Substitutions in an antibody Fv modelled against a Streptomyces DUF1508 protein

A single helical glutamine stands out at this site on the target, a DUF1508 domain-containing protein from Streptomyces, because the light chain of the starting antibody gathers around it. All structures here are computed, and each statement about binding is a prediction drawn from a modelled interface, not a measurement.

Target sequence: MSTTRCLVDSGADGRYGWRLVAQNGRVVARSGGCYDDHGQCRDAFLALCAGHAAMAGGVQHAAGGSGWVWLLRDAEGRTAALSGRSYERHSTCRTAYQRFRALLAVEGQRWTATSLW

Starting Fv: VH: QVQLVQSGAEVKKPGASVKVSCKAFGYTSKLYTMHWVRQAPGQGLEWVGWILFYNGATRYAQKFQGRVTMTRDTSISTAYMELSRLRSDDTAVYYCARGIVSEPSGLDSWGQGTMVTVSS VL: DIQMTQSPSSVSASVGDRVTIACQASQYVKNFLNWYQQRPGKAPQLLIYAASNLQSGVPSRFSGSGSGTDFTLTINSLQPEDFATYYCQQNLNFIFTFGGGTKLEIK

Computed backbone of the complex, before any changes:
């Protein structure tokens, strides 16, 4: 039984995003884009779960601030996932990215089952 | 209700390429994988790969990596499989089959098959 | 790659018999195991998904069991339309592998 959950909710602008949340409440990853409705956001997360092996990503400087973030892009160049936070060190961010990729590999298929949604 | 209709039979020479199409009718969502599965005469089923209709992501069986390309055209609900550098042991019926990502359903809709014959 | 081994490769049986077909994965596949029926000259059809769930429209005489590496398809009280070839297929991590098939023939 996985302890990590995907939460879909709307932000202040009324647009939807997803967050992948660990048992301790830590945001492991979040959606790269904003979506018009819950269904579109859910579909984007499910497409990440099914298609992640074909995606490329890595660590980069945080936009507009200091520190590091990671992101994962699909074949069309869209950001499919982002780190849940920025990191002070590149090495810590890279480790978080690698752990996220491993989590998708182990759990992603189970998350696509309709019984989890 | 979902119906998959494939392009017609092909006869090719060794070294050529073939491109098979599969059109889906009864569309409800782009969140599905279109699979290609082949069957040589008198032989079993062999998975070639899939394309995720949502964003074009692909996975190929290692045996076909480097020789197969799967694409899709969402405007006409059609998936394509192109196999290059053909050889005689690529002679087979090629099926498309649909897997729904959001359900544990296996490959629950199949096309009629496209015979590809590779002969010198 | 995960290899799928089916046994037997063929079986002869009579209408009314109970038949059991085995499928073994080279690695743990949880319950990501599906069964298909293929009648001569036809495309395959899904029978069982996620090891034990009957696809809509499939008769209740078909059942699937097992998990991990060892799986079984059982056909209770064979009917004339059940004489076909049966394939197992694993789909762990969205990679698909078929077993070699089991041909069920009339005795």
């Amino acid at each position: 039984m996985s302890t990590t959950r995907c939460l879909v909710d709307s932000g202040a602008d009324g647009r939807y995003g997803w967050r992948l949340v660990a048992q301790n409440g830590r945001v492991v990853a979040r959606s790269g884009g904003c979506y018009d409705d819950h269904g579109q956001c859910r579909d984007a997360f499910l497409a990440l779960c099914a298609g992640h092996a074909a995606m490329a990503g890595g660590v980069q400087h945080a936009a507009g601030g200091s520190g590091w973030v990671w992101l994962l892009r699909d074949a069309e160049g869209r950001t499919a996932a982002l780190s849940g936070r920025s990191y002070e060190r590149h090495s810590t961010c890279r480790t978080a990215y690698q752990r996220f990729r491993a989590l998708l590999a182990v759990e992603g298929q189970r998350w696509t089952a309709t019984s989890l949604w | 209700q979902v119906q998959l209709v494939q392009s017609g039979a092909e006869v090719k020479k060794p070294g050529a390429s073939v491109k098979v199409s599969c059109k889906a009718f009864g569309y409800t969502s782009k969140l599905y994988t279109m699979h290609w599965v082949r069957q040589a005469p008198g032989q079993g089923l062999e998975w070639v790969g899939w394309i995720l209709f949502y964003n074009g992501a692909t996975r190929y069986a290692q045996k076909f990596q480097g020789r197969v390309t799967m694409t899709r055209d969402t405007s006409i609900s059609t998936a394509y499989m192109e196999l290059s550098r053909l050889r005689s042991d690529d002679t087979a019926v090629y099926y498309c089959a649909r897997g729904i990502v959001s359900e544990p359903s296996g490959l629950d809709s199949w096309g009629q098959g496209t015979m590809v014959t590779v002969s010198s | 790659d995960i290899q799928m081994t089916q046994s037997p490769s063929s079986v002869s049986a009579s209408v009314g018999d109970r038949v059991t077909i085995a499928c073994q994965a080279s690695q743990y596949v949880k319950n990501f195991l599906n069964w298909y029926q293929q009648r001569p000259g036809k495309a395959p059809q899904l029978l069982i998904y996620a090891a034990s769930n009957l696809q809509s429209g499939v008769p209740s005489r078909f059942s699937g069991s097992g998990s991990g590496t060892d799986f079984t398809l059982t056909i209770n009280s064979l009917q004339p339309e059940d004489f076909a070839t049966y394939y197992c297929q694993q789909n762990l991590n969205f990679i698909f592998t078929f077993g070699g098939g089991t041909k069920l023939e009339i005795k």

Numbering is sequential along each chain. Binder residues are marked HC (heavy chain) or LC (light chain), and unmarked residues belong to the target. The glutamine is Gln109. Each variant is made from the baseline, the best design so far.

The first variant combines HC L31F and LC F94Y. HC Leu31 rests against Asp43, Leu46 and Ala47, and LC Phe94 against Ala50 and Gln109. Predicted binding, given these substitutions, drops sharply, and the starting design remains the baseline. The variant cannot be placed reliably, so no contacts show which enlarged side chain is responsible.

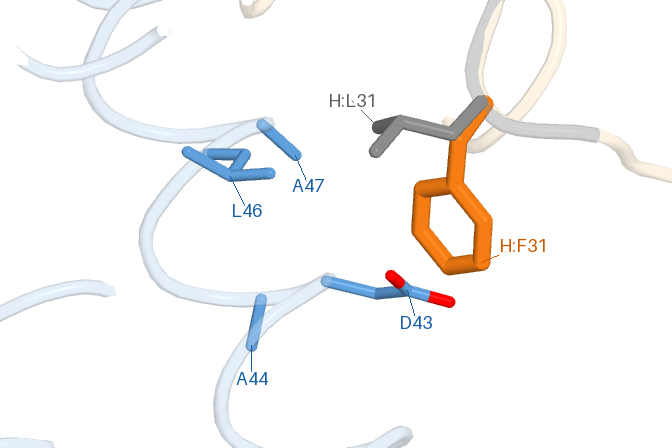
HC L31F laid onto the baseline pose, with the old side chain gray, the new one orange and target Asp43, Ala44, Leu46 and Ala47 blue. Dashes in these pictures mark polar contacts in a single prediction; the text goes by what most predictions agree on, which may be fewer bonds.

LC F94Y is next paired with HC E103K, where the glutamate only grazes Thr112. Predicted affinity after this pair is improved, and both enter the baseline. HC Lys103 also just grazes Thr112, while LC Tyr94 keeps the ring's packing and adds a hydrogen bond to that threonine. This bond is a plausible cause, although the charge reversal may contribute.

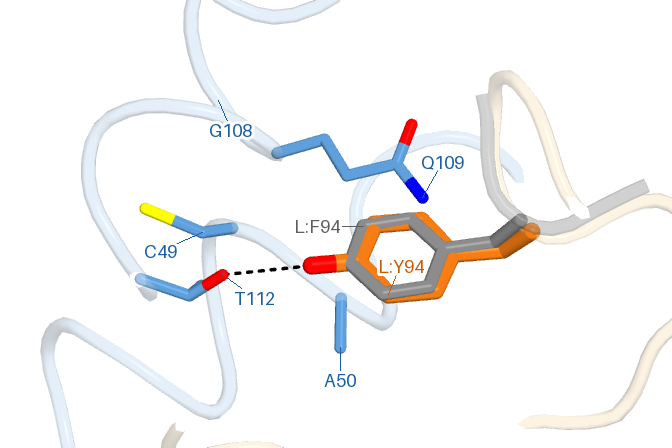
LC F94Y with target Cys49, Ala50, Gly108, Gln109 and Thr112.

HC N55D comes with LC Y94F, which removes the hydroxyl near Thr112. HC Asn55 lies loosely beside Ala47, Met55, Asp74, Glu76 and Arg78. What the pair produces is much weaker predicted binding, and neither is kept. No dependable pose emerges. Repulsion between the new carboxylate and Asp74 and Glu76 is a possible reason.

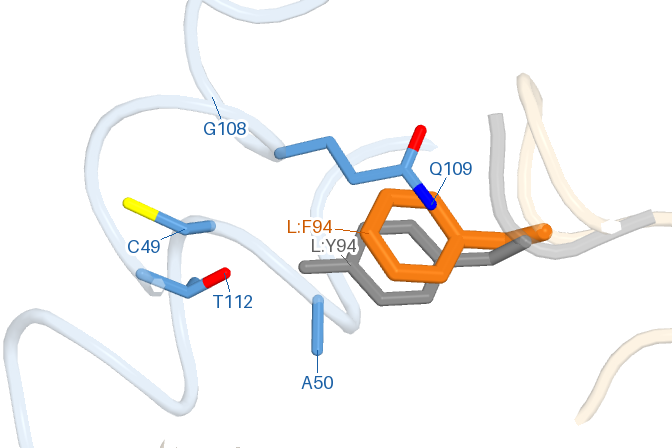
LC Y94F laid onto the baseline pose, with target Cys49, Ala50, Gly108, Gln109 and Thr112.

HC G99H and LC F32Y replace a glycine without lasting target contact and a ring lying on Gln109. Introducing them raises predicted affinity, and both are carried forward. HC His99 still makes no stable contact, LC Tyr32 stays on Gln109, and HC Pro104 leaves Ala113. These contacts do not explain the gain.

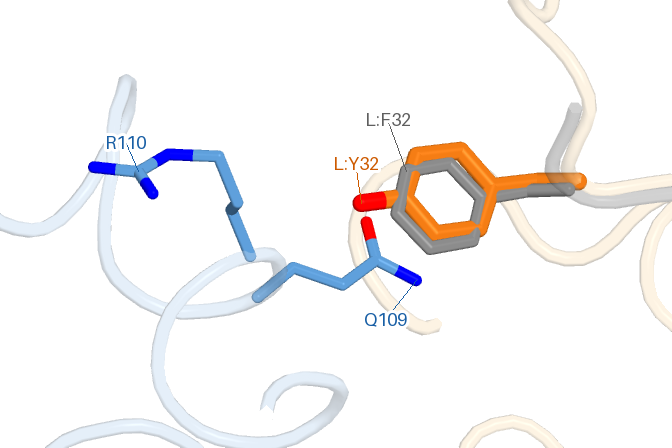
LC F32Y with target Gln109 and Arg110.

HC L31F is then combined with LC N93G. The leucine touches Asp43, Leu46 and Ala47, and LC Asn93 makes a backbone hydrogen bond to Gln109. Modelled binding falls steeply, leaving the baseline as it is. No trustworthy placement is found. The ring may fit poorly in this background, or glycine may loosen the light-chain loop.

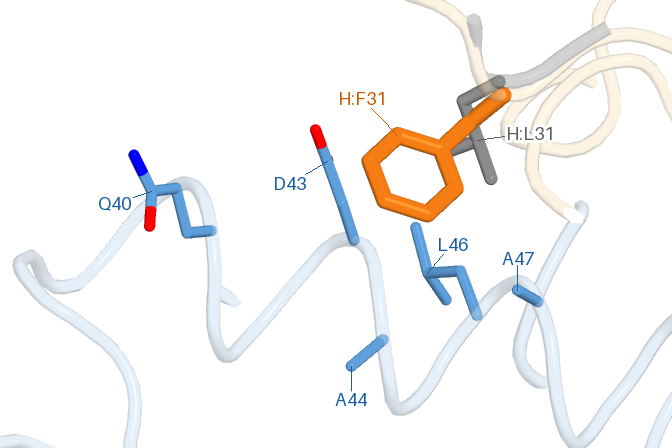
HC L31F laid onto the baseline pose, with target Gln40, Asp43, Ala44, Leu46 and Ala47.

LC Y32F and LC N93L alter residues that meet Gln109, by ring packing and a backbone hydrogen bond respectively. Computed affinity after these substitutions is reduced, and they are set aside. Both contacts survive, though HC Arg59 parts from Ala53. The local contacts offer no clear cause.

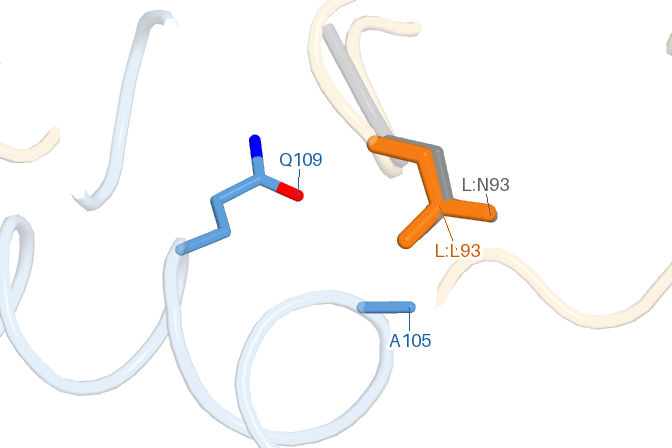
LC N93L with target Ala105 and Gln109.

Another variant joins HC L31F to HC N55Y, replacing the leucine on Asp43, Leu46 and Ala47 and the asparagine that skims Ala47, Met55 and the loop around Asp74. The result is tighter predicted binding, and both join the baseline. HC Phe31 lies on Gln40, Asp43 and Ala44. HC Tyr55 settles against Ala47, Leu48, Met55, Asp74 and Ala80, hydrogen bonds to the Ala44 backbone, and pairs its own backbone with that of Ala75. Nearby, HC Tyr54 moves from the helix to Tyr35, HC Ala57 reaches Ala54, and HC Arg72 nears the similarly charged Arg78. The new tyrosine probably fills a largely nonpolar pocket, and the rearrangement may make room for HC Phe31, but neither substitution is tested alone.

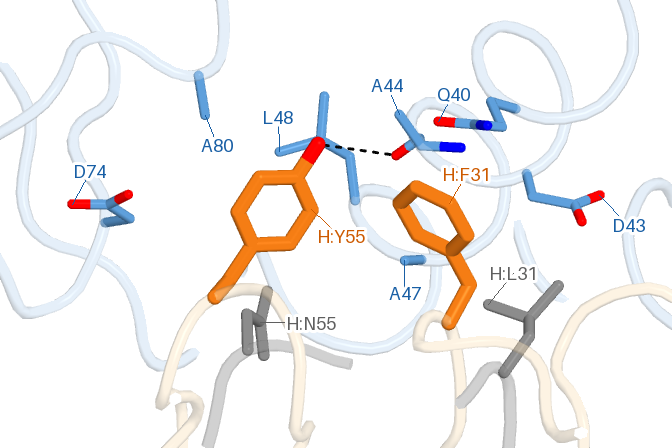
HC N55Y and HC L31F with target Gln40, Asp43, Ala44, Ala47, Leu48, Asp74 and Ala80.

HC F31Y and HC Y55R change the ring on Gln40, Asp43 and Ala44 and the ring in that pocket. Introducing them greatly lowers expected affinity, so the baseline stands. The model settles on no reliable pose. A charged arginine probably suits the surroundings of Leu48 and Met55 poorly.

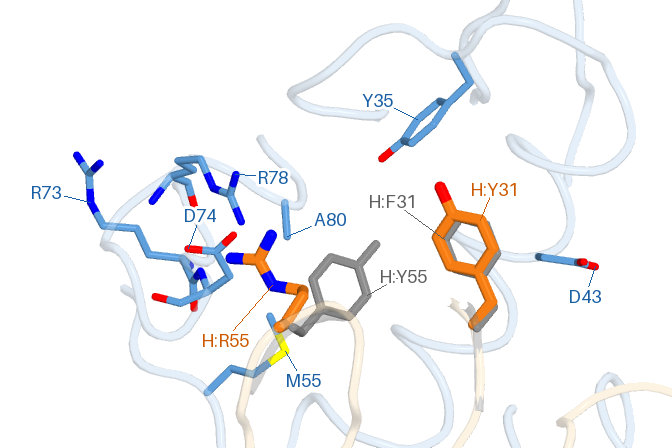
HC Y55R and HC F31Y laid onto the baseline pose, with target Tyr35, Asp43, Met55, Arg73, Asp74, Arg78 and Ala80.

HC F31M is paired with LC Y94A. HC Phe31 covers Gln40, Asp43 and Ala44, while LC Tyr94 now touches Cys49, Ala50 and Gln109 and hydrogen bonds to Thr112 and the Gln109 backbone. Predicted binding drops, and neither is retained. HC Met31 reaches Asp43, Ala44 and Ala47, and HC Trp50 and HC Leu52 gain packing, but LC Ala94 only brushes Ala50 and Gln109. Loss of the tyrosine ring is the likelier cost.

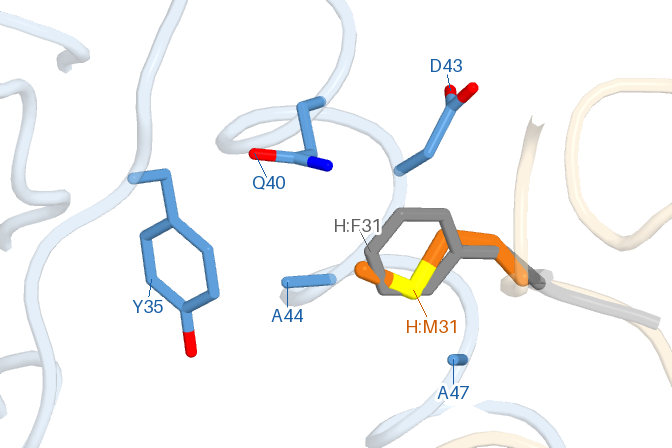
HC F31M with target Tyr35, Gln40, Asp43, Ala44 and Ala47.

LC Y32F and LC Y94F remove the hydroxyls from the tyrosine now on Gln109 and Ala113 and the tyrosine bonded to Gln109 and Thr112. Modelled affinity is essentially unchanged, and the baseline keeps both tyrosines. The hydrogen bonds and the Cys49 and Ala113 contacts disappear, yet both rings remain on Gln109, and LC Phe94 on Ala50. Ring packing therefore seems to matter more here than the hydroxyls.

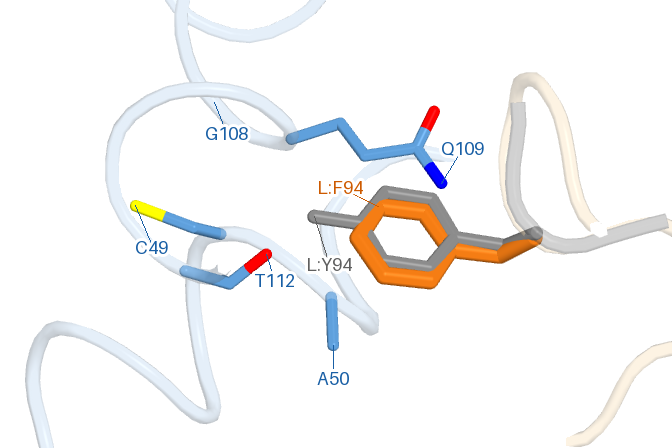
LC Y94F with target Cys49, Ala50, Gly108, Gln109 and Thr112.

HC G56A and HC V101A affect a glycine just within reach of Ala75 and a valine on Leu46 and Ala47. What they produce is weaker computed binding, and the baseline holds. HC Ala56 gains nothing, and HC Ala101 retains only Ala47. HC Tyr54 trades Tyr35 for Arg78, HC Phe31 picks up Tyr35, and HC Ala57 loses Ala54. Uncovering the hydrophobic Leu46 may be costly, as may restricting the loop by replacing its glycine.

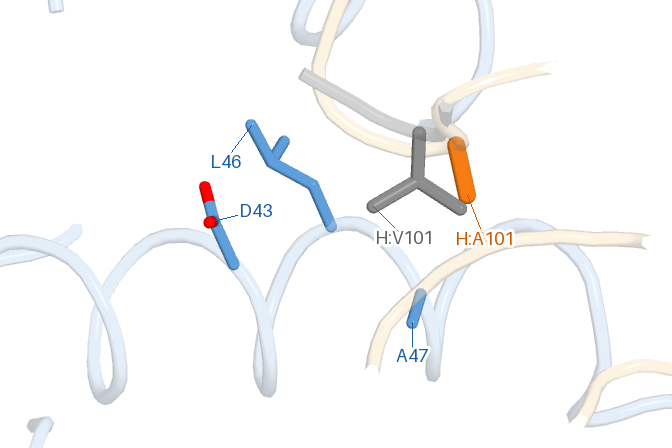
HC V101A with target Asp43, Leu46 and Ala47.

HC Y55D and LC Y32F replace the pocket tyrosine beside Leu48 and Met55 and the tyrosine on Gln109 and Ala113. Introducing them lowers predicted affinity severely, and both are dropped. No credible pose is obtained. Because LC Y32F is tolerated alongside LC Y94F in this baseline, the aspartate is the likely cause: it would vacate the pocket and put negative charge near Asp74.

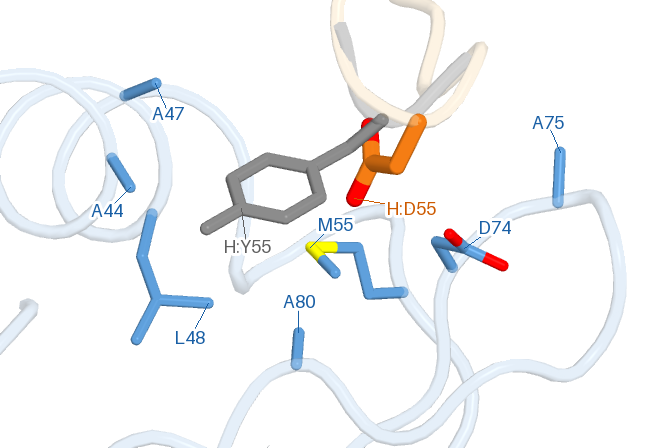
HC Y55D laid onto the baseline pose, with target Ala44, Ala47, Leu48, Met55, Asp74, Ala75 and Ala80.

HC F31Y and HC A57I enlarge the ring on Gln40, Asp43 and Ala44 and the alanine on Gly51 and Ala54. Expected binding stays about level, and neither is adopted. HC Tyr31 keeps the same partners, while HC Ile57 adds Met55 and Asp74 without evident benefit. This tolerance suggests that arginine drives the loss seen with HC F31Y and HC Y55R together.

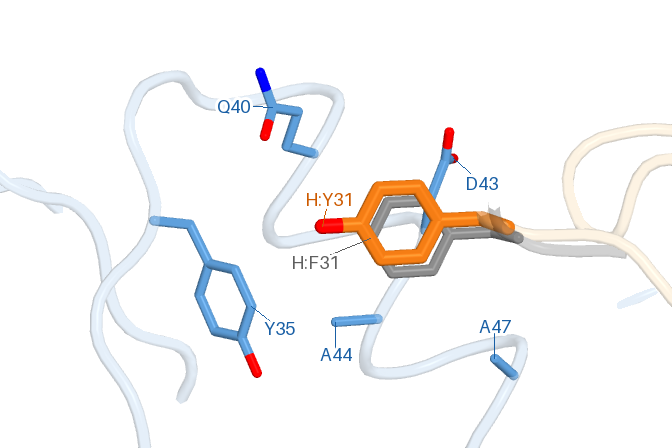
HC F31Y with target Tyr35, Gln40, Asp43, Ala44 and Ala47.

HC S102Y and LC N93Q change residues making backbone hydrogen bonds to Ser115 and Gln109, respectively. Predicted affinity after this pair is about the same, and the baseline is retained. HC Tyr102 exchanges its bond for packing against Asp43, while LC Gln93 preserves its own. HC Val101 shifts from Leu46 to Ala50, and LC Tyr94 loses Cys49. The gains and losses may cancel.

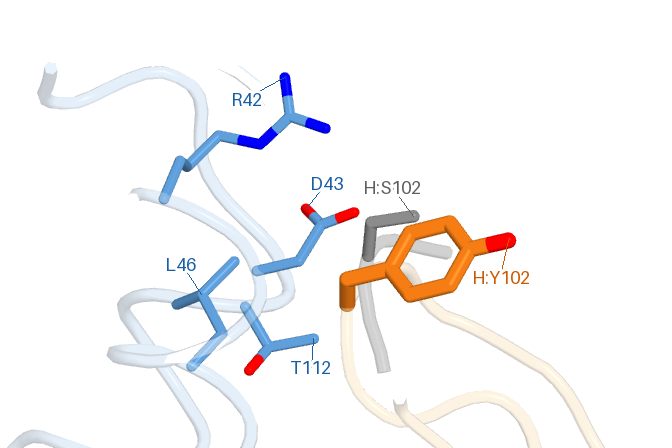
HC S102Y with target Arg42, Asp43, Leu46 and Thr112.

The best design overall carries HC L31F, HC N55Y, HC G99H, HC E103K, LC F32Y and LC F94Y. Its interface is modelled with confidence, and it is predicted to bind far better than the starting Fv.

Final Fv: VH: QVQLVQSGAEVKKPGASVKVSCKAFGYTSKFYTMHWVRQAPGQGLEWVGWILFYYGATRYAQKFQGRVTMTRDTSISTAYMELSRLRSDDTAVYYCARHIVSKPSGLDSWGQGTMVTVSS VL: DIQMTQSPSSVSASVGDRVTIACQASQYVKNYLNWYQQRPGKAPQLLIYAASNLQSGVPSRFSGSGSGTDFTLTINSLQPEDFATYYCQQNLNYIFTFGGGTKLEIK

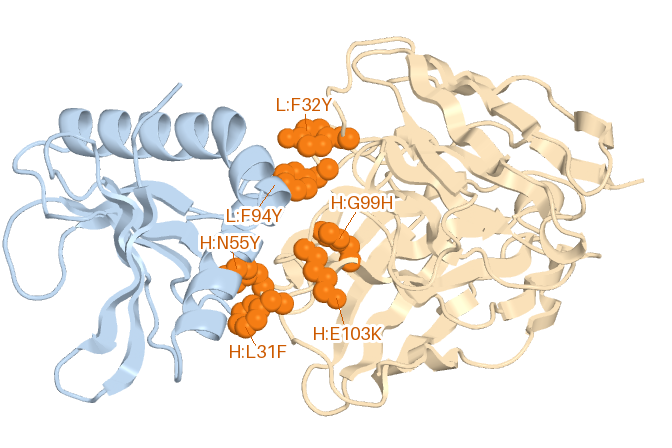
The whole final complex, with the target pale blue, the binder pale orange and side chains that differ from the start as orange spheres.

The predictions favor a binder that holds this target in two places. One is the pocket lined by Ala47, Leu48, Met55 and Ala80, which suits the neutral ring and hydrogen-bonding hydroxyl of HC Tyr55. Phenylalanine or tyrosine at HC 31 covers the adjoining helix, though a ring there fares well only alongside HC Tyr55. The other is Gln109, which suits aromatic rings at LC 32 and LC 94, with hydroxyls apparently optional, and backbone hydrogen bonds from LC Asn91 and from asparagine or glutamine at LC 93. Between these places, HC Val101 supplies nonpolar contact with Leu46 and Ala47.

The predictions weigh most heavily against aspartate or arginine at HC 55. They also disfavor variants with alanine at LC 94, glycine or leucine at LC 93, or alanines at HC 56 and HC 101. Because every substitution comes with a partner, each single-position preference remains an inference.